Student: The target is a YbjN domain-containing protein from a Thermoleophilaceae bacterium, and the binder is a nanobody.

The target sequence: MAAVDLVHDYISALPGESRRLAHTEWGVTVPADQAEGWPLDIGLRIHEGLLRVQAFAASADEAFDPWLLLHWNRQTRMARFSCTRDRDIWVQADLPVTQLDEERIDALLGLVAEGAGVVRRFRAAAHEHSA

The starting nanobody: QVQLQESGGGLVQPGGSLRLSCAASGFTSSPLAARWYRQAPGEEREFVAFIRFGDGYTNYADSVKGRFTISRDNGKNTLYLQMNSLKPEDTAVYFCVAVDPFGRRSWGQGTQVTVSS

A model of the two together, with the target as the first chain:
Amino acid sequence: MAAVDLVHDYISALPGESRRLAHTEWGVTVPADQAEGWPLDIGLRIHEGLLRVQAFAASADEAFDPWLLLHWNRQTRMARFSCTRDRDIWVQADLPVTQLDEERIDALLGLVAEGAGVVRRFRAAAHEHSA
Amino acid sequence: QVQLQESGGGLVQPGGSLRLSCAASGFTSSPLAARWYRQAPGEEREFVAFIRFGDGYTNYADSVKGRFTISRDNGKNTLYLQMNSLKPEDTAVYFCVAVDPFGRRSWGQGTQVTVSS
Repeated sequence: MAAVDLVHDYISALPGESRRLAHTEWGVTVPADQAEGWPLDIGLRIHEGLLRVQAFAASADEAFDPWLLLHWNRQTRMARFSCTRDRDIWVQADLPVTQLDEERIDALLGLVAEGAGVVRRFRAAAHEHSA
Repeated sequence: QVQLQESGGGLVQPGGSLRLSCAASGFTSSPLAARWYRQAPGEEREFVAFIRFGDGYTNYADSVKGRFTISRDNGKNTLYLQMNSLKPEDTAVYFCVAVDPFGRRSWGQGTQVTVSS
């Protein structure tokens, strides 16, 4: 089965809000009550033999400590925190398309959602303790 | 492919107000966040305002805090920048920028704001 069809079949069977954005691109929205405060949009894309699952975690303007993110990356499995040249913080995970199955796609989605949730919880705690 | 078009620029006196609009069309993905940038002749592009669409979080450059407000209209996929108490230093071309679920940025073509007595 082609990797694109496997991902599409997985996304089509998900409960909740999902959609196909392009031939090799999908979006999934995790509801606010499952995403630490507001809906979390997760992008899935097949490009150059990899499935990438990713979510926007924080903007450049939220002044995250990059050493903290590097430390957190020691604890993540298959997913990672990263930043763009604009310093927006993302959570990303990749899997070769030759290794895709429903269980692994689901695991990647869960790990990316968990990583974004960690950032959201940390931001919420920081706001409570701001001087 | 998302296309952005700014409007609402013009000539205004110091202390005046303008509201810029940024209309999005050609949707295949919903933006996650948007920014306004501005660029004066001979200067680097400068961040002005940010909005995250999921919760409405906003942030502003220090030079515009208290004077500018970023917002959007969900029903029309339109981003706004309300600019009050305008100063000659605010003279620039203003650009809107949107970010999709894959980190790709879409830029508008810009709208001129000129603050002059």

What is the site like?

Tutor: It lies mostly on strands and loops, mixing hydrophobic residues such as Leu21, Phe56 and Trp90 with acids such as Glu25, Asp86 and Asp88. The structures are modeled, so every effect on binding is a prediction, not a measurement. Numbering is sequential along each chain rather than by an antibody scheme.

Student: What does R52W do in the binder's CDR2?

Tutor: Arg52 rests against the target's Trp38 and Phe56 and forms a salt bridge with Glu62. With tryptophan, predicted affinity falls sharply. No reliable complex emerges, perhaps because the rigid ring cannot fit there.

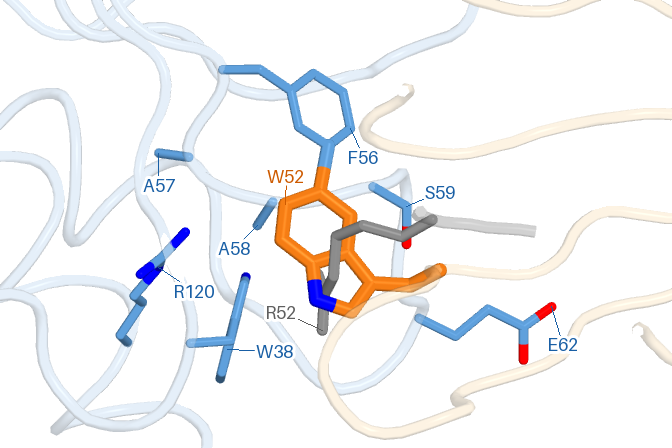
R52W near target Trp38, Phe56 and Glu62, with the old side chain gray, the new one orange and target residues blue. Dashes in these pictures mark polar contacts in a single prediction; the discussion ignores those that don't recur across predictions.

Student: What about L32T, Y57W and P101L together?

Tutor: Leu32 touches target Asp41, Phe56 and Trp90, Tyr57 touches target Glu62, and Pro101's backbone hydrogen-bonds to target Gln54. The design ranks higher and becomes the parent sequence, on which further substitutions are made. Leu101 keeps that bond and reaches target Asp41 and Gly43, Trp57 adds target Asp61, and Thr32 lets go of Asp41. Broader packing may help, though no substitution can be credited alone.

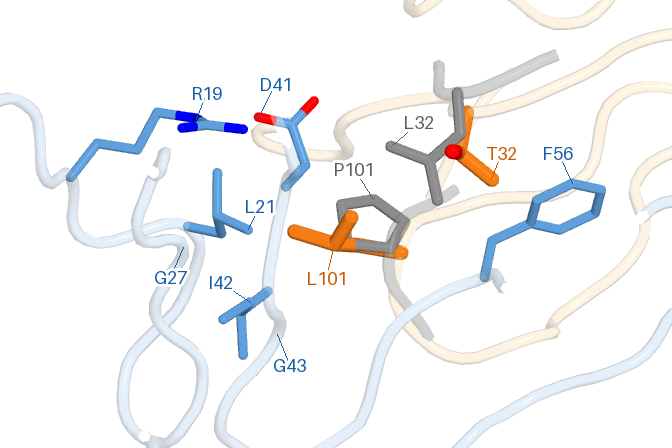
P101L and L32T near target Asp41, Gly43 and Phe56.

Student: And D55S with R105K?

Tutor: Asp55 lies against target Trp38, and Arg105 pairs with target Asp86. This design underperforms in silico. Both contacts survive and hydrogen bonds appear elsewhere, so the cause is unclear, although binder Arg52 now approaches the similarly charged target Arg120.

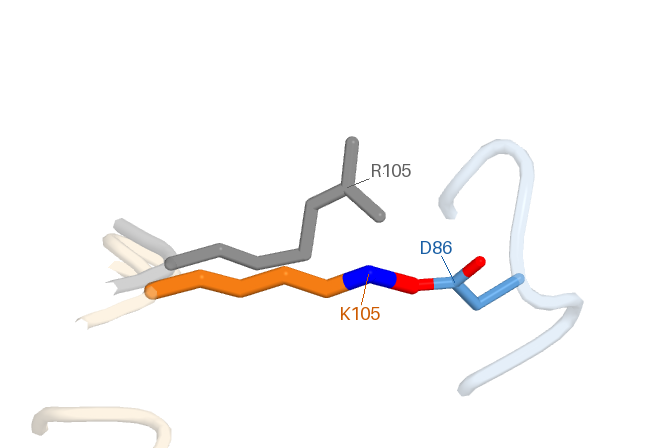
R105K beside target Asp86.

Student: Suppose R105K comes with F50Q and F102N.

Tutor: Besides the Arg105 salt bridge, this involves Phe50, on target Phe56 and Ser59, and CDR3's Phe102, which nestles among target Leu21, Glu25, Gly43, Leu44 and Arg45. The design is far less likely to bind, by the model, and has no dependable pose. Small, polar asparagine probably cannot cover that strand surface, but the other substitutions may contribute.

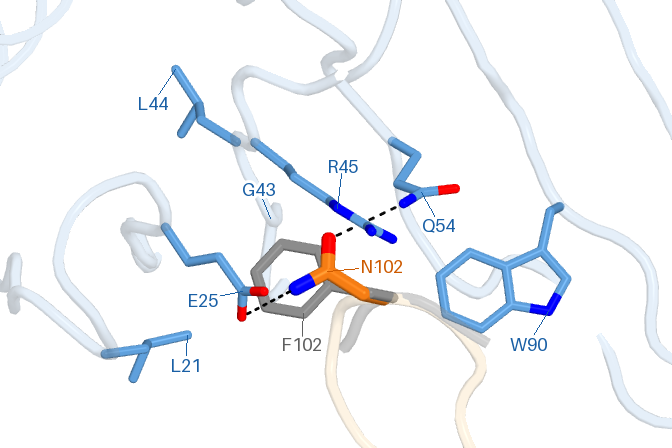
F102N among target Leu21, Gly43 and Arg45.

Student: How does V99Y fare alone?

Tutor: Val99, in CDR3, contacts target Trp90. Predicted affinity rises, and the parent sequence takes on Tyr99. The tyrosine lies against target Asp86 and hydrogen-bonds to it, so its reach and hydroxyl plausibly explain the gain. Binder Phe102 also picks up packing with target Gln54, while binder Thr32 loses Trp90.

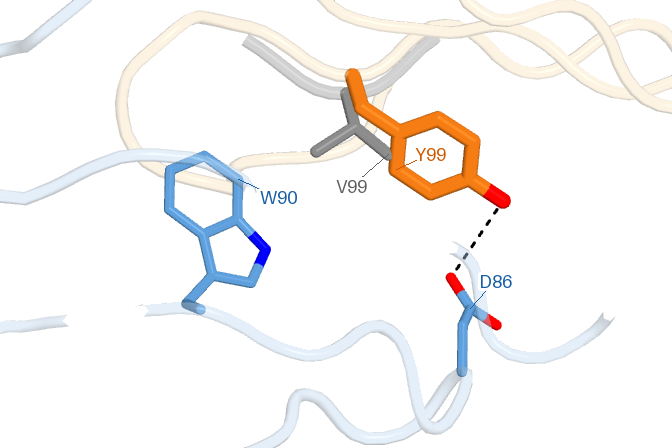
V99Y with target Asp86 and Trp90.

Student: What happens with L101T and R104K?

Tutor: Leu101 covers target Asp41, Ile42 and Gly43, while Arg104 forms a salt bridge with target Glu25, near the target's positive Arg45. The pair is expected to reduce affinity greatly. Thr101 only grazes the strand and Lys104 finds no lasting partner, suggesting that both are too short to do the same work.

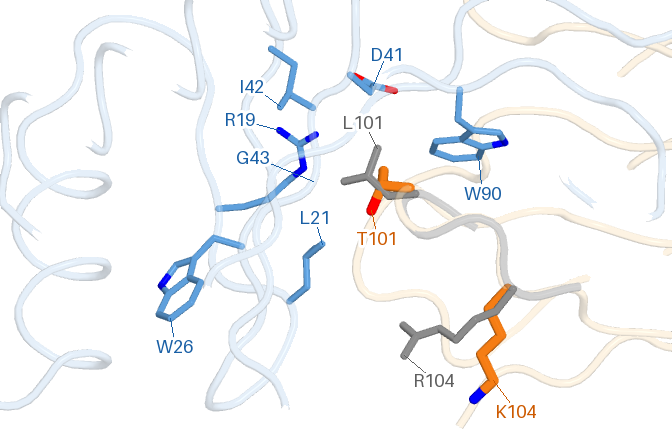
L101T and R104K with target Leu21, Asp41 and Gly43.

Student: And T28I, R35E and W57P?

Tutor: Thr28 brushes target Leu21. Arg35 hydrogen-bonds to target Ser59 and pairs with Asp61 and Asp88, and Trp57 leans on target Asp61 and Glu62. The design ranks far lower, with no convincing placement. Glutamate facing those acids would likely be repelled, and proline could distort CDR2.

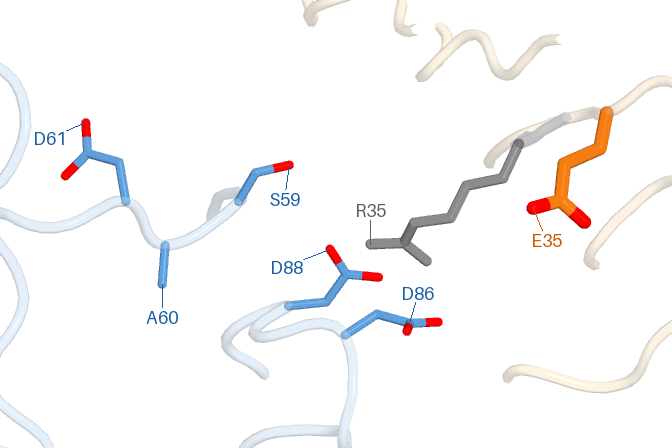
R35E near target Ser59, Asp61 and Asp88.

Student: What of S29A, F50W and F102W?

Tutor: Ser29 skims target Arg19 and Leu21, Phe50 meets target Ser59, and Phe102 occupies its patch around target Gly43. Predicted affinity falls steeply, and the binder's position becomes uncertain. The larger rings may crowd the interface, though their effects cannot be separated.

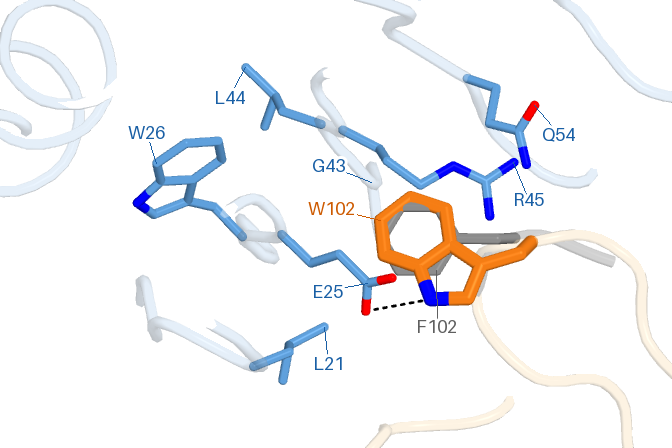
F102W among target Leu21, Glu25 and Arg45.

Student: How about F50I, R52N and G103N?

Tutor: Phe50 touches target Ser59, and Gly103 lightly meets target Gln54 and Trp90. Arg52 retains its starting partners but sits near the target's positive Arg123. This design outperforms the parent sequence in silico and replaces it.

Asn52 keeps target Phe56 and hydrogen-bonds to Ser59 and Arg123, Asn103 settles against target Trp90, and Ile50 makes little contact. Binder Asp55 gains a salt bridge to Arg123, and target Asp86 gains a backbone hydrogen bond from binder Arg35 while losing its bond to Tyr99. A compact, neutral residue at 52 may relieve repulsion, though it is not changed in isolation.

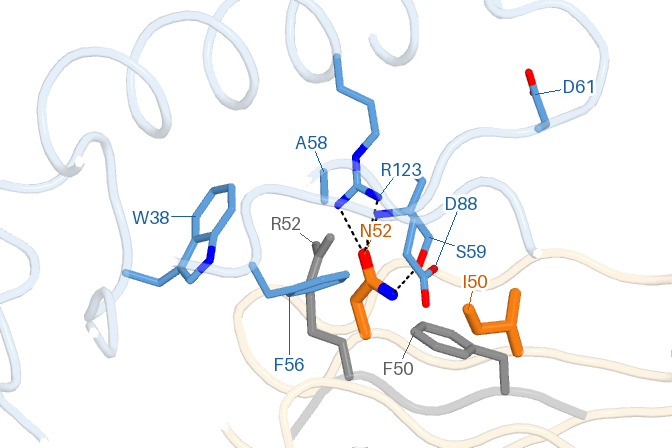
R52N and F50I near target Phe56, Ser59 and Arg123.

Student: What does R105E do?

Tutor: Arg105 forms a salt bridge with target Asp86. Reversing the charge makes the design less likely to bind, by the model. In this pose Glu105 stays close to Asp86, which probably repels it, and binder Arg35 and Asn52 lose hydrogen bonds.

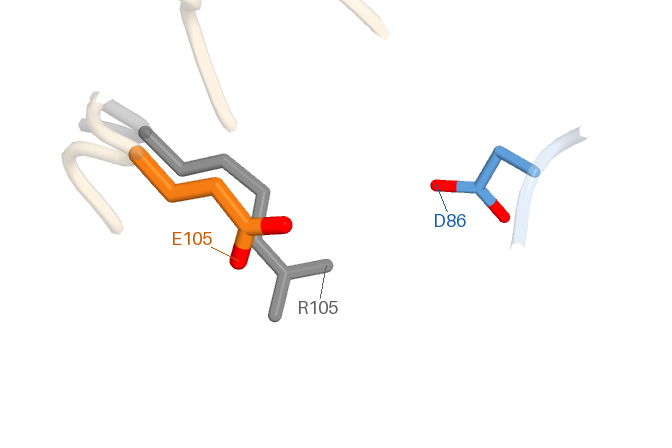
R105E beside target Asp86.

Student: And T28I, Y99F and L101H?

Tutor: Thr28's backbone bonds to target Arg19, Tyr99 now just brushes target Asp86, and Leu101 covers target Asp41 and Gly43. The design ranks lower. Phe99 reaches target Phe56 and Trp90, and His101 adds target Leu21, but Ile28 has no stable contact and binder Asn52 loses Phe56 and Ser59. Those losses may outweigh the added packing.

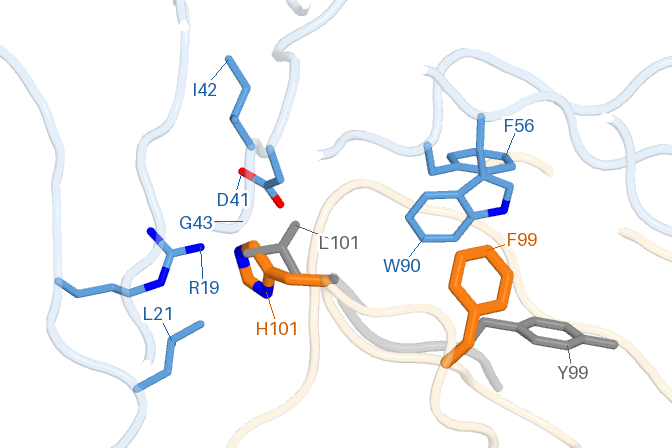
L101H and Y99F near target Leu21, Asp41, Phe56 and Trp90.

Student: What if F53I accompanies R105E?

Tutor: Phe53 has no consistent target partner, and Arg105 pairs with target Asp86. The combination is expected to enhance affinity, and it becomes the parent sequence. Neither new residue holds a contact, so the interface does not explain the gain. Since R105E alone ranks lower, F53I makes the difference in this background, possibly through loop shape.

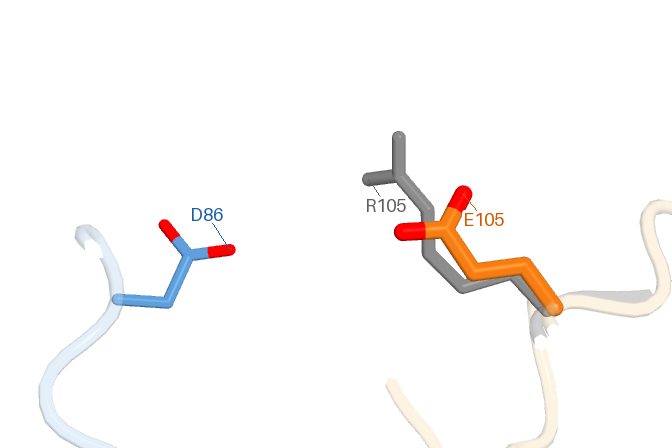
R105E with target Asp86.

Student: How do G54A and F102R fare?

Tutor: Gly54 grazes target Trp38, and Phe102 still sits among target Leu21, Gly43 and Arg45. The design underperforms badly in silico, with no trustworthy pose. As with asparagine and tryptophan at 102, other changes come along, but the pattern suggests that the patch prefers phenylalanine's size and nonpolar ring.

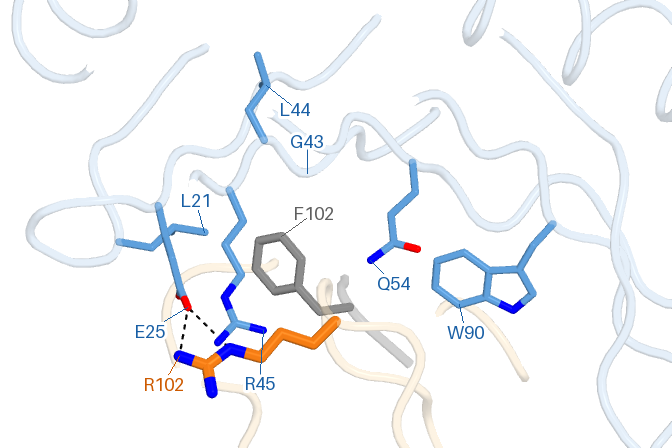
F102R among target Leu21, Glu25 and Arg45.

Student: What about S29T?

Tutor: Ser29, in CDR1, makes only glancing contact with target Arg19 and Leu21. Predicted affinity falls a long way. Thr29 skims target Arg19 and Asp41, and binder Arg35 and Trp57 even gain contacts, so the drop has no evident explanation.

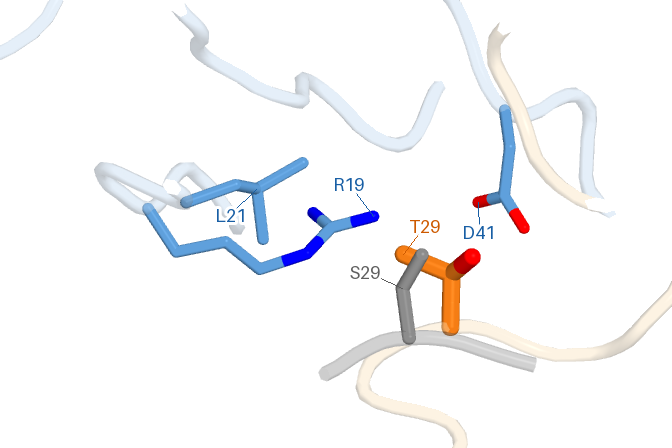
S29T near target Arg19, Leu21 and Asp41.

Student: And T32L, A33G and R35Q?

Tutor: Thr32 rests on target Phe56, which Ala33 scarcely reaches. Arg35 bonds to the backbone of target Asp86 and pairs with Asp88. This design is much less likely to bind, by the model. Leu32 keeps Phe56 and Gly33 brushes Asp88, but Gln35 replaces the salt bridge with a hydrogen bond, and binder Asn52 loses hydrogen bonds. The missing charge may matter, as may glycine's flexibility.

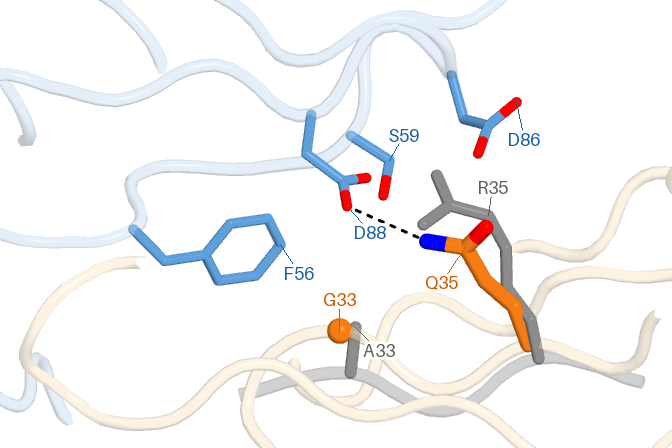
R35Q and A33G near target Phe56, Asp86 and Asp88.

Student: What do G54D and N103T do?

Tutor: Gly54 lightly touches target Trp38, and Asn103 lies on target Trp90. The design ranks far lower. Asp54 packs against Trp38 and pairs with target Arg123, and Thr103 adds target Thr84. However, binder Asp55 now sits near target Glu62, and binder Arg35 and Asn52 lose their bonds to the target backbone. The new contacts may disrupt more valuable ones.

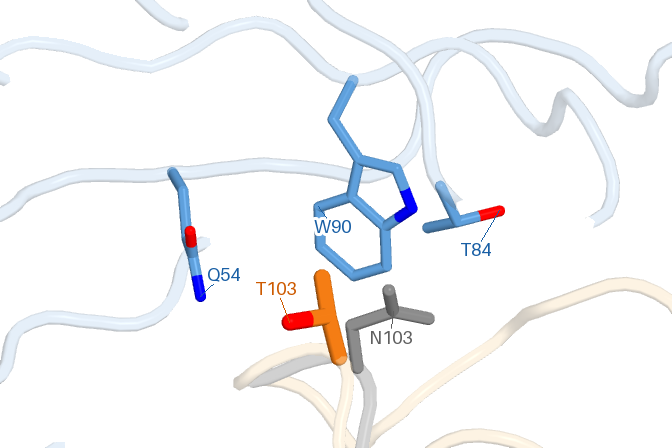
N103T near target Gln54, Thr84 and Trp90.

Student: Which design ranks highest overall?

Tutor: The one carrying L32T, F50I, R52N, F53I, Y57W, V99Y, P101L, G103N and R105E. It ranks far above the start, and its interface is predicted with confidence.

Its sequence: QVQLQESGGGLVQPGGSLRLSCAASGFTSSPTAARWYRQAPGEEREFVAIINIGDGWTNYADSVKGRFTISRDNGKNTLYLQMNSLKPEDTAVYFCVAYDLFNRESWGQGTQVTVSS

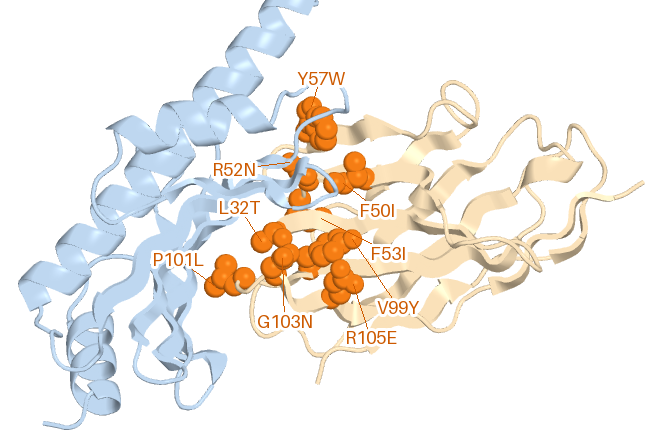
The whole final complex, with the target pale blue, the binder pale orange and side chains that differ from the start as orange spheres.

Student: So what does this target want from a binder?

Tutor: In CDR3, the predictions favor hydrophobic Leu101 and Phe102 over the target strand around Gly43, with Asn103 on target Trp90 and Arg104 paired with target Glu25. In CDR1, they favor positive Arg35 facing target Asp86 and Asp88, with Thr32 on target Phe56. In CDR2, they favor compact Asn52 bonding to target Ser59 and Arg123, acidic Asp55 pairing with that arginine, and a broad Trp57 ring across target Ser59 to Asp61.

They disfavor tryptophan at binder position 52 and threonine at 29. From combined substitutions, they also argue against replacing Phe102, removing the positive charge at 35, putting polar residues at 101, or adding contacts at the expense of Asn52's hydrogen bonds.